The starting design is a nanobody (VHH) that sits against a helical stretch of its target, Redoxin, and the loops nearby.

Target sequence: MSSLFRRNATKASRTPQTSKAPQTPTAPQDRHVTLIRKPGCHLCDDAQAVIEKVCGDLGVPWEKKDITQDPQLHDQYWEQIPVVLVDGEQHTFWRVNEERLRKALTE

Starting nanobody: QLQLVESGGGLVQAGGSMRLSCAASGTISNYYMGWHRQAPGKQRELVAKIFYTMTDYDDSVKGRFTISRDNTKNTVYLQMNSLKVEDTAVYYCAAKVVTPGAKNYWGQGTQVTVSS

Structure prediction before any mutation:
């Protein structure tokens, strides 16, 4: 399988996985959670604990970004941290509800 | 176009107290308000924030600093107790409404110097 055709072959295989409609659930490994936080933030620690549990249970990759290392992130988010992004879009801020996060990732 | 003016900074001995004020040129009731600080050679960091009755603090100041606001005076305060040398910084007041493309408003800053 060629490298280019291998990427597109998942779309053209005998079971077309790429016939995506928005209502089709995305596989957990194709989802992504981003926590925007800072050090020394109790609300951020609480949010991270929920993300670790939910993403660990579901097999969803996640990352954190520290606003103290990026002035642009600081200016964008200082008032809302912690901020949780699901697939690059804001899901919630300040507090994270476990059930709502699970639903957003399994929709 | 909200304008913010900080006051109340100065020199204080470690263990002492100081109150900073941030006077706003207009109504602040619908704004997130925050105190930030910047020590020499460091990035500006969030110290405390307030929105309506909800407050949050950096762990390094929790229990020592208190943010509050008086909407009738359009003023935000930072009461700083048990000051430490590491609290030495320029303190900035900030305001932001949560809307798409919202602008940050910043004061010019007030110096706080804590001597040992």
């Amino acid at each position: 399988m060629s490298s280019l055709f291998r990427r597109n072959a998942t779309k053209a295989s005998r079971t077309p996985q790429t016939s995506k409609a928005p209502q089709t659930p995305t596989a957990p490994q194709d989802r992504h959670v981003t926590l925007i936080r800072k050090p020394g933030c109790h609300l951020c620690d609480d949010a991270q604990a929920v993300i670790e549990k939910v993403c660990g249970d579901l097999g969803v990759p996640w990352e954190k970004k520290d606003i103290t290392q990026d002035p642009q992130l600081h200016d964008q988010y200082w008032e809302q941290i912690p901020v949780v992004l699901v697939d690059g879009e804001q899901h919630t801020f300040w507090r994270v509800n476990e059930e709502r996060l699970r639903k957003a990732l399994t929709e | 176009q909200l304008q913010l003016v900080e006051s109340g900074g100065g020199l204080v001995q470690a263990g002492g107290s100081m109150r900073l004020s941030c006077a706003a040129s207009g109504t602040i009731s619908n704004y997130y308000m925050g105190w930030h600080r910047q020590a020499p050679g460091k990035q500006r960091e969030l110290v405390a924030k307030i929105f309506y009755t909800m407050t949050d603090y950096d762990d390094s100041v929790k229990g020592r600093f208190t943010i509050s606001r008086d909407n009738t005076k359009n003023t935000v305060y930072l009461q700083m107790n048990s000051l430490k040398v590491e609290d030495t910084a320029v303190y900035y007041c900030a305001a932001k409404v949560v809307t798409p493309g919202a602008k940050n408003y910043w004061g010019q800053g007030t110096q706080v110097t804590v001597s040992s």

All structures and effects on binding here are computed, not measured, and reflect how a prediction model judges the interface. Residues are numbered sequentially along each chain, not by an antibody scheme.

The binder's H36, L46, A94 and N104 gather around target W78, its Y32, K49 and K96 meet target E79, and its K49 and M54 lie against target W94. Binder D56, D58 and D59 meet target L43, K38 and G40, respectively. Each variant is built on the running best, initially this design, and compared with it.

## Variant 1: Y32L

Binder Y32, in CDR1, rests against target E79. Does Y32L make this nanobody a better predicted binder?

Result: No, a worse one. The variant cannot be placed reliably on the target, so its contacts are unknown. A flat aromatic ring may suit this surface better than a branched leucine does.

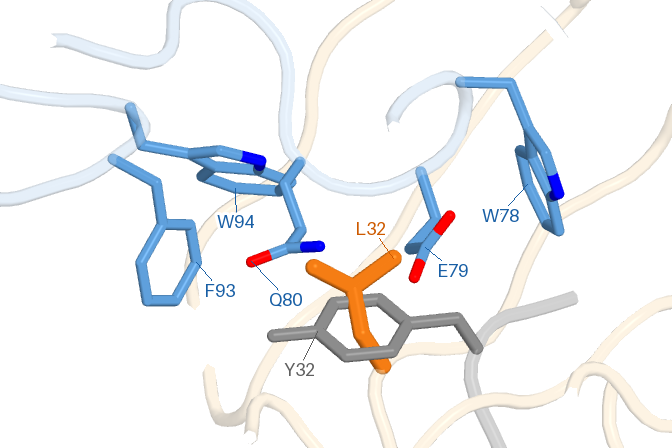
Y32L near target E79, F93 and W94, with the old side chain gray, the new one orange and target residues blue. These views use one predicted model apiece and draw its polar contacts as dashes; the text goes by what most predictions agree on, which may be fewer bonds.

## Variant 2: V98N and N104T

In the binder's CDR3, V98 has no lasting target contact, while N104 hydrogen-bonds to target W78 and the backbone of D75. True or false: V98N with N104T weakens predicted binding.

Result: False, it is predicted to strengthen, and this becomes the running best. T104 loses the D75 bond but keeps the W78 bond and now lies against that tryptophan. N98 finds no steady partner, so the added packing is the likelier cause, though this pair cannot settle it.

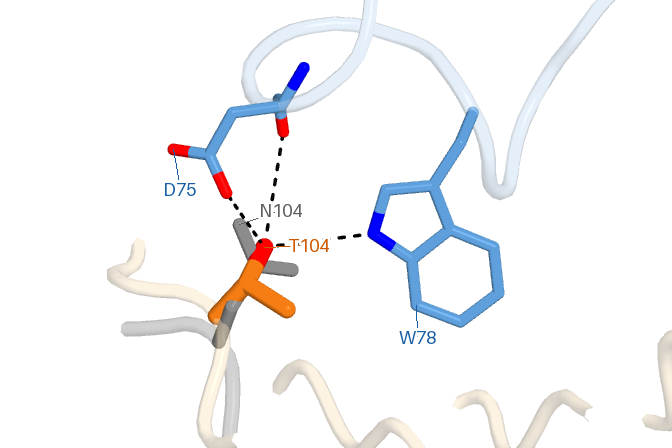
N104T beside target D75 and W78.

## Variant 3: K96N

Binder K96, in CDR3, hydrogen-bonds to the backbone of target D75 and Q76, and lies along E79, forming a salt bridge. How does K96N change predicted affinity?

Result: It probably lowers it sharply. No dependable pose emerges. Asparagine is short and neutral, so it presumably cannot both reach the backbone and pair with the acid.

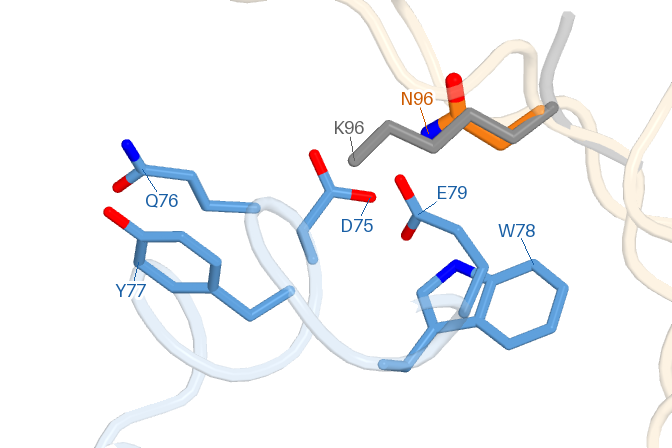
K96N overlaid on the earlier pose, near target D75, Q76 and E79.

## Variant 4: G34E and A94L

Binder G34, in CDR1, grazes target W78, and A94, in CDR3, sits against it. Do G34E and A94L make a better predicted binder?

Result: No, a far worse one, with no clear placement. Both changes add bulk beside the tryptophan, and one adds charge, so either could spoil its niche.

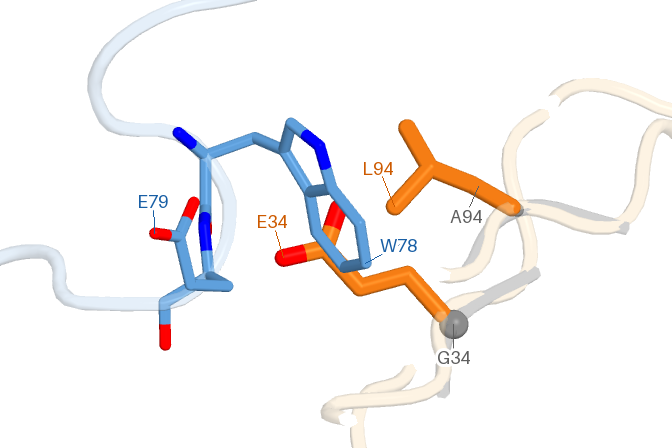
G34E and A94L on the earlier pose, beside target W78 and E79.

## Variant 5: Y32K, D58Y and A95Y

Binder Y32 touches target E79, D58 in CDR2 forms a salt bridge with target K38, and A95 in CDR3 brushes target W78. True or false: Y32K, D58Y and A95Y together weaken modelled binding.

Result: True, it is predicted to be much weaker, and the pose is uncertain. Losing a ring, losing a salt bridge and adding bulk could each contribute.

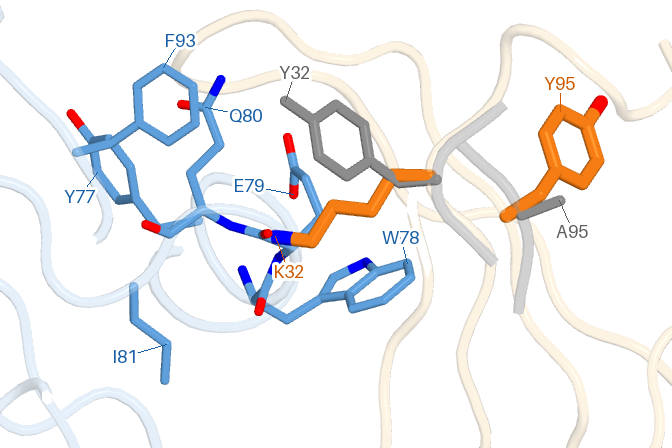
Y32K and A95Y on the earlier pose, near target W78, E79 and F93.

## Variant 6: A94F

Binder A94 offers just a methyl group to target W78. How does A94F change predicted affinity?

Result: It probably lowers it greatly. The model finds no convincing arrangement. Aromatic rings can stack, but only with room to do so, and this lone change suggests that the tryptophan already fills the space.

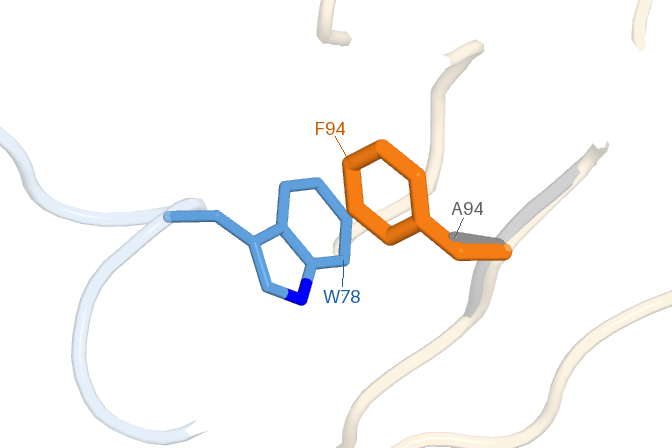
A94F overlaid on the earlier pose, beside target W78.

## Variant 7: K49F and A95G

Binder K49, in CDR2, hydrogen-bonds to the backbone of target E79 and I81 and leans on E79 and W94. Binder A95 only skims target W78. Do K49F and A95G improve predicted binding?

Result: No, they make it far worse, leaving no trustworthy pose. Phenylalanine cannot donate lysine's hydrogen bonds, and glycine may loosen the base of CDR3; their effects cannot be separated.

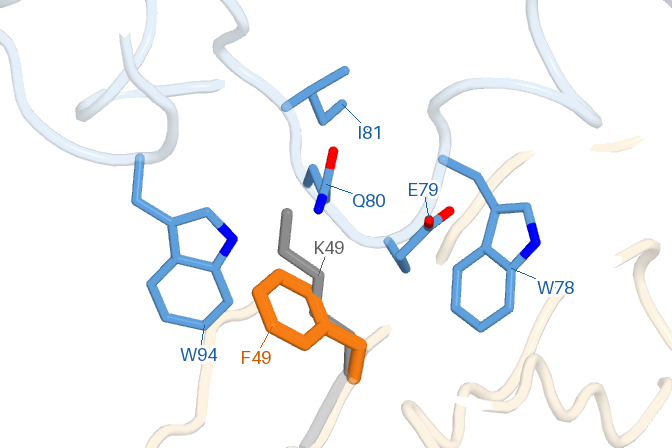
K49F on the earlier pose, among target E79, I81 and W94.

## Variant 8: D56I

In the running best, D56 of CDR2 lies against target L43 and W94. True or false: D56I makes a weaker predicted binder.

Result: True, a much weaker one, whose position on the target is unresolved. The contacts do not explain this, since hydrophobic neighbors would seem to welcome isoleucine.

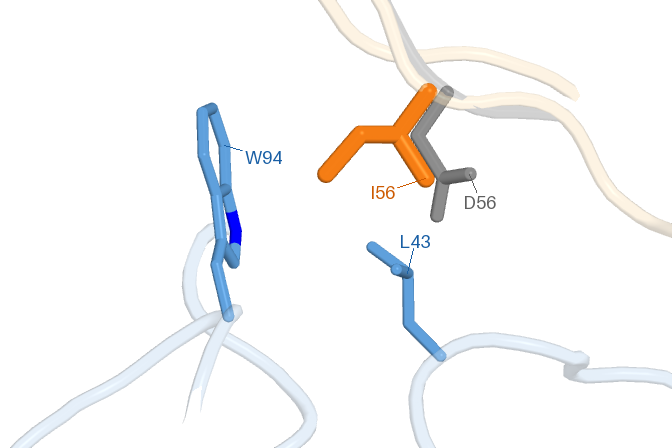
D56I beside target L43 and W94.

## Variant 9: T55V, A94R and K96G

Binder T55, in CDR2, lightly touches target W94. Binder A94 meets target W78, and K96 engages target D75, Q76 and E79. How do T55V, A94R and K96G change predicted affinity?

Result: They probably lower it steeply. No reliable complex is modelled. Arginine may crowd the tryptophan and glycine removes the lysine's salt bridge, but no one change can take the blame.

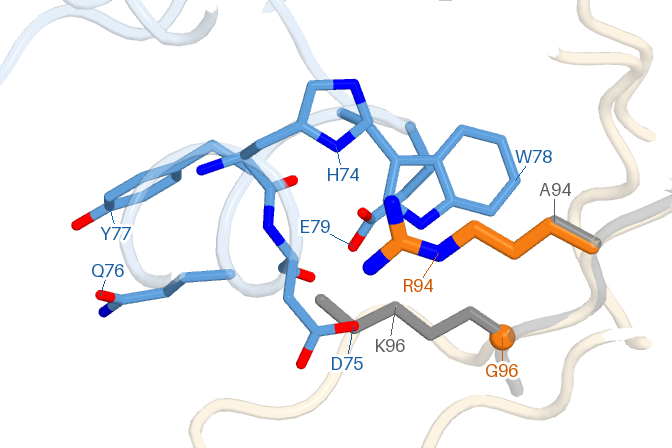
K96G and A94R on the earlier pose, near target D75, W78 and E79.

## Variant 10: T104Y

Binder T104 both hydrogen-bonds to target W78 and nestles against it. Does T104Y make a better predicted binder?

Result: No, a far worse one. Its placement is too uncertain to read contacts from. Tyrosine also carries a hydroxyl, but at the end of a large ring that probably does not fit here.

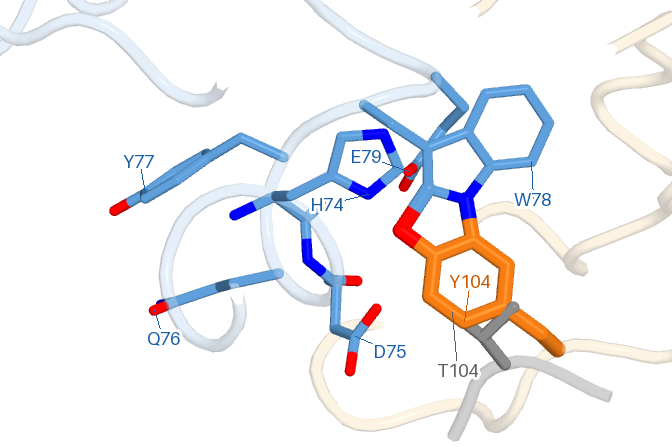
T104Y beside the target stretch from H74 to E79.

## Variant 11: Y32W

Binder Y32 sets its ring against target E79. True or false: Y32W weakens predicted binding.

Result: True, it is predicted to be weaker. Yet W32 keeps the E79 contact and reaches target F93 and W94, while binder K49 gains a hydrogen bond to the backbone of target W78. These contacts do not account for the loss; touching more of the target need not mean fitting it better.

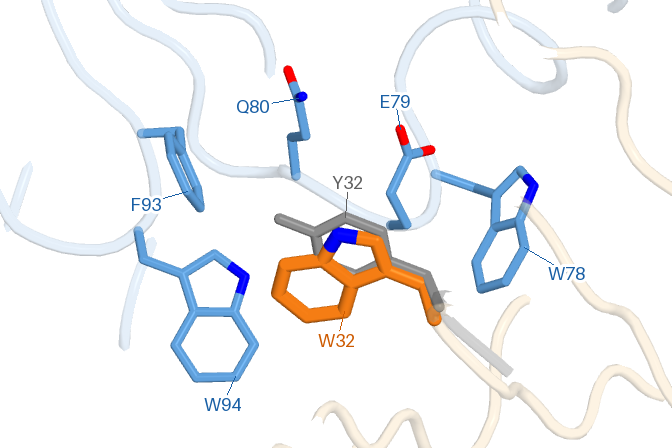
Y32W near target E79, F93 and W94.

## Variant 12: Y32F, N98A and T104N

Binder Y32 meets target E79, N98 has no steady partner, and T104 bonds to and rests on target W78. How do Y32F, N98A and T104N change predicted affinity?

Result: They probably raise it, and all three enter the running best. F32 touches target Q80 and F93 as well as E79, and A98 has no lasting contact. N104 keeps the W78 bond and trades the packing for the D75 backbone bond. A better-seated ring at 32 is a plausible cause, though it is not tested alone.

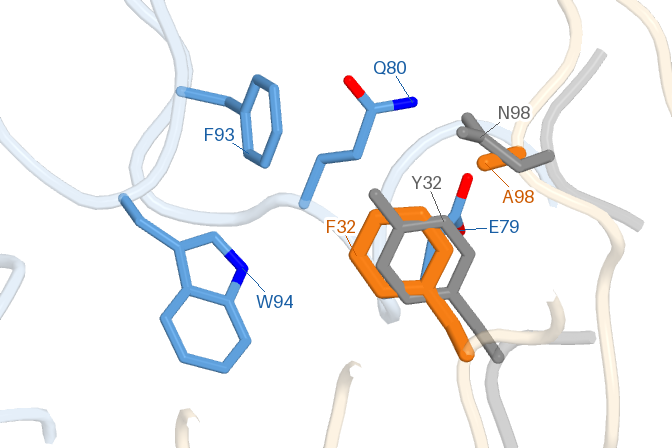
Y32F and N98A, with target E79, Q80, F93 and W94.

## Variant 13: K96H

Binder K96 still links the backbone of target D75 and Q76 to the charge of E79. Does K96H improve predicted binding?

Result: No, it makes it far worse. H96 touches target W78 and E79 and hydrogen-bonds to E79, but the backbone bonds and salt bridge are gone. Binder F32 also loses target Q80, and binder D56 loses target W94. Histidine, shorter and mostly neutral, seems unable to stand in for lysine.

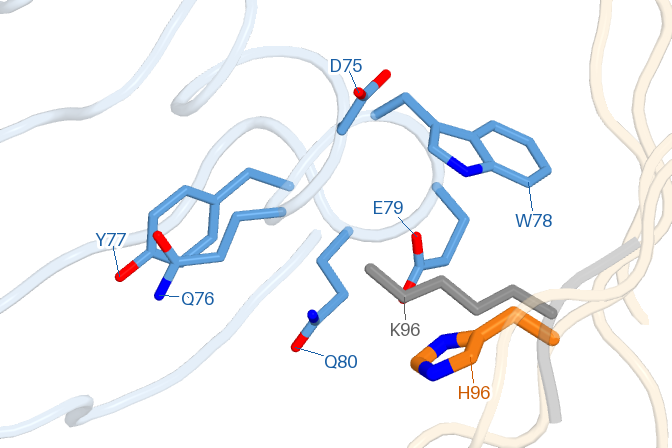
K96H near target D75, Q76, W78 and E79.

## Variant 14: K96Y

Binder K96 presents a flexible, positively charged side chain to target D75, Q76 and E79. True or false: K96Y makes a weaker predicted binder.

Result: True, a much weaker one, without a settled pose. Tyrosine is long and can donate a hydrogen bond, but it is rigid and uncharged, which suggests that length alone is not enough.

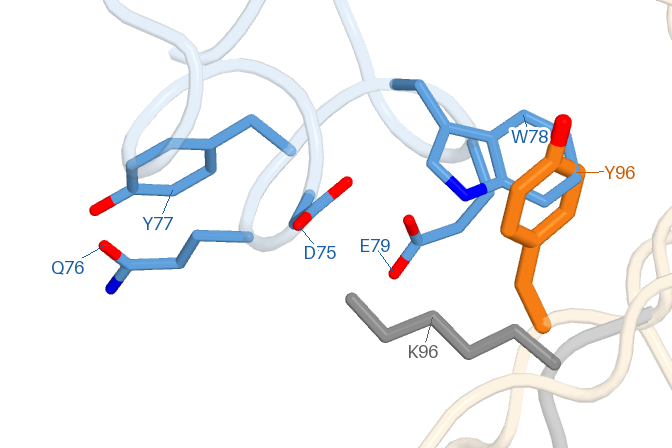
K96Y overlaid on the earlier pose, near target D75, Q76 and E79.

## Variant 15: M54V, A94F and N104F

Binder M54, in CDR2, lies on target W94, and A94 on target W78. Binder N104 hydrogen-bonds to target D75 and W78. How do M54V, A94F and N104F change predicted affinity?

Result: They probably lower it a great deal, and no pose is dependable. A94F alone is very damaging in variant 6 and may suffice here, though the other changes could add to the loss.

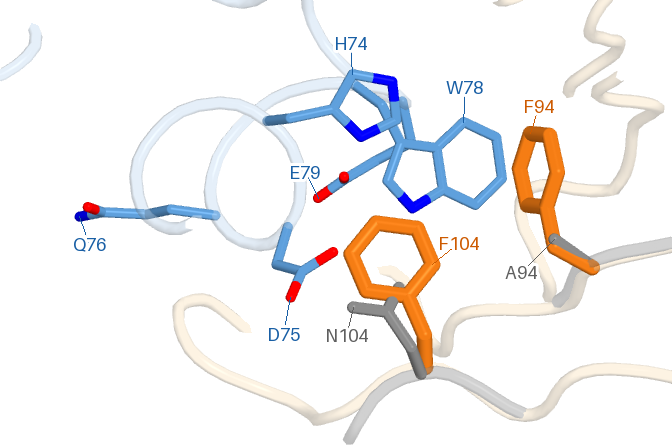
N104F and A94F on the earlier pose, near target D75 and W78.

## Variant 16: K49D, D58P and K96R

Binder K49 now bonds to the backbone of target W78 and I81 and touches E79 and W94. Binder D58 pairs with target K38, and K96 holds target D75, Q76 and E79. Do K49D, D58P and K96R make a better predicted binder?

Result: No, a far worse one that cannot be placed with confidence. An acid near target E79 and the lost K38 salt bridge are both plausible causes. Arginine keeps the charge at 96, but whether it would serve alone is unknown.

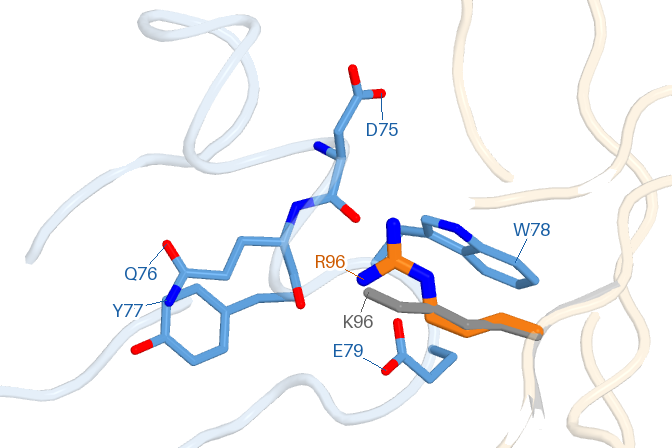
K96R on the earlier pose, beside target D75, Q76 and E79.

## Variant 17: A94D

Binder A94 makes a small, nonpolar contact with target W78. True or false: A94D weakens modelled binding.

Result: True, it is predicted to weaken severely, and no clear pose remains. Aspartate is only modestly larger, but burying its charge is probably costly. Together with A94F, this points to a tight, nonpolar site.

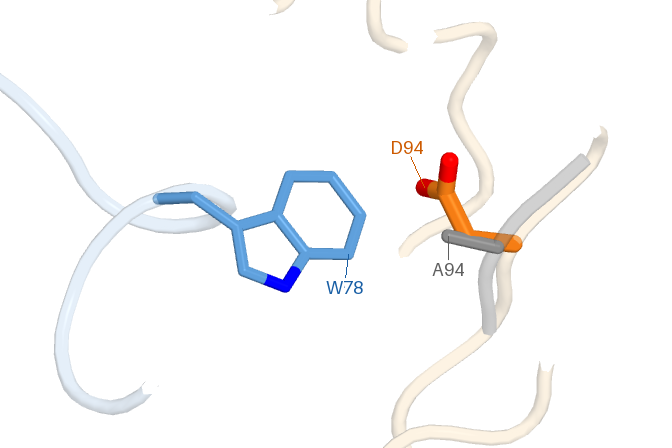
A94D beside target W78.

## Variant 18: F51Y and N104K

Binder F51, in CDR2, just reaches target W94, while N104 bonds to target W78 and the D75 backbone. How do F51Y and N104K change predicted affinity?

Result: They probably lower it sharply. The binder's position is uncertain. Lysine might seem to suit the acidic D75, but it may be too long for this spot; the added hydroxyl at 51 could also be responsible.

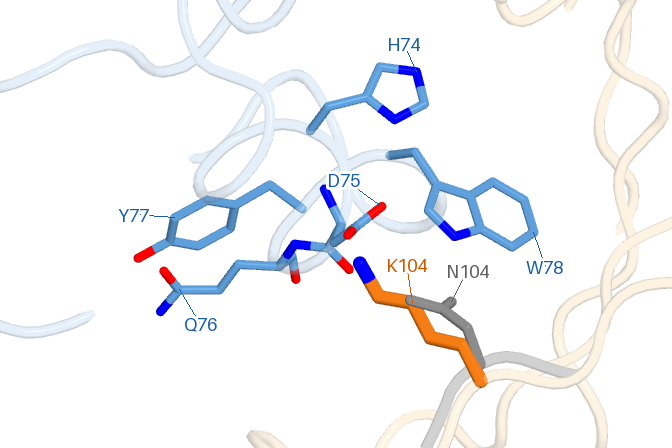
N104K overlaid on the earlier pose, near target D75 and W78.

## Variant 19: N104T

Binder N104 meets target W78 and the D75 backbone through hydrogen bonds. Does N104T make a better predicted binder?

Result: Yes, it does, and it becomes the running best. T104 hydrogen-bonds to both D75 and W78 and also presses against W78, while binder H36 gains contact with target H74. The change stands alone here, so threonine earns the credit, probably for combining bonding and packing in a compact side chain. This also suggests that the gain in variant 12 comes from Y32F, N98A or both.

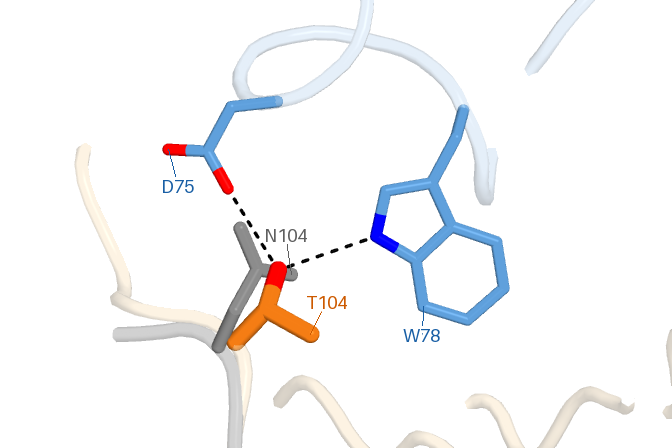
N104T with target D75 and W78.

## The overall best

Variant 19 is the overall best, differing from the start by Y32F, V98A and N104T. It is predicted to bind far better than the starting design, with moderate confidence in the modelled interface.

Final sequence: QLQLVESGGGLVQAGGSMRLSCAASGTISNYFMGWHRQAPGKQRELVAKIFYTMTDYDDSVKGRFTISRDNTKNTVYLQMNSLKVEDTAVYYCAAKVATPGAKTYWGQGTQVTVSS

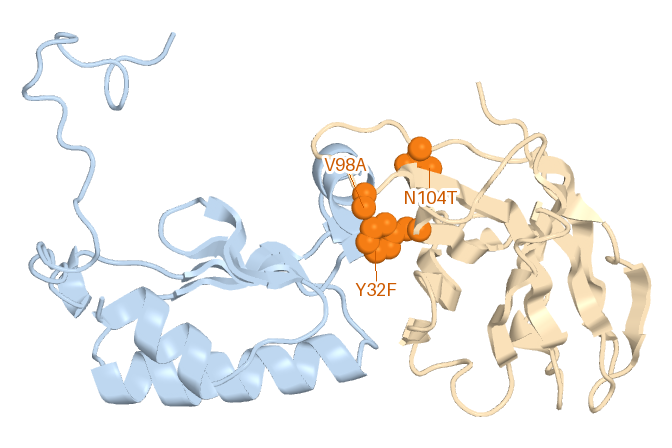
The whole final complex, with the target pale blue, the binder pale orange and side chains that differ from the start as orange spheres.

## What this target wants

Around target W78, the predictions favor compact binder side chains: alanine at 94 and threonine at 104, alongside framework H36 and L46, which are never varied. Every variant that brings bulk or charge to 94 or 104 fares far worse.

Around target E79, they favor lysine at binder position 96, which reaches both the acid and the nearby backbone. At 32 they favor a single aromatic ring, phenylalanine in the best design, over leucine or tryptophan.

Binder D56 is worth keeping beside target L43 and W94, where isoleucine does poorly. Binder K49 bonding to the target backbone, M54 against target W94 and D58 paired with target K38 also appear to carry the interface, though each is changed only in combination.

In all, the predictions favor leaving room for target W78, preserving the salt bridges and backbone bonds, and avoiding side chains that are larger or greasier merely because their neighbors are hydrophobic.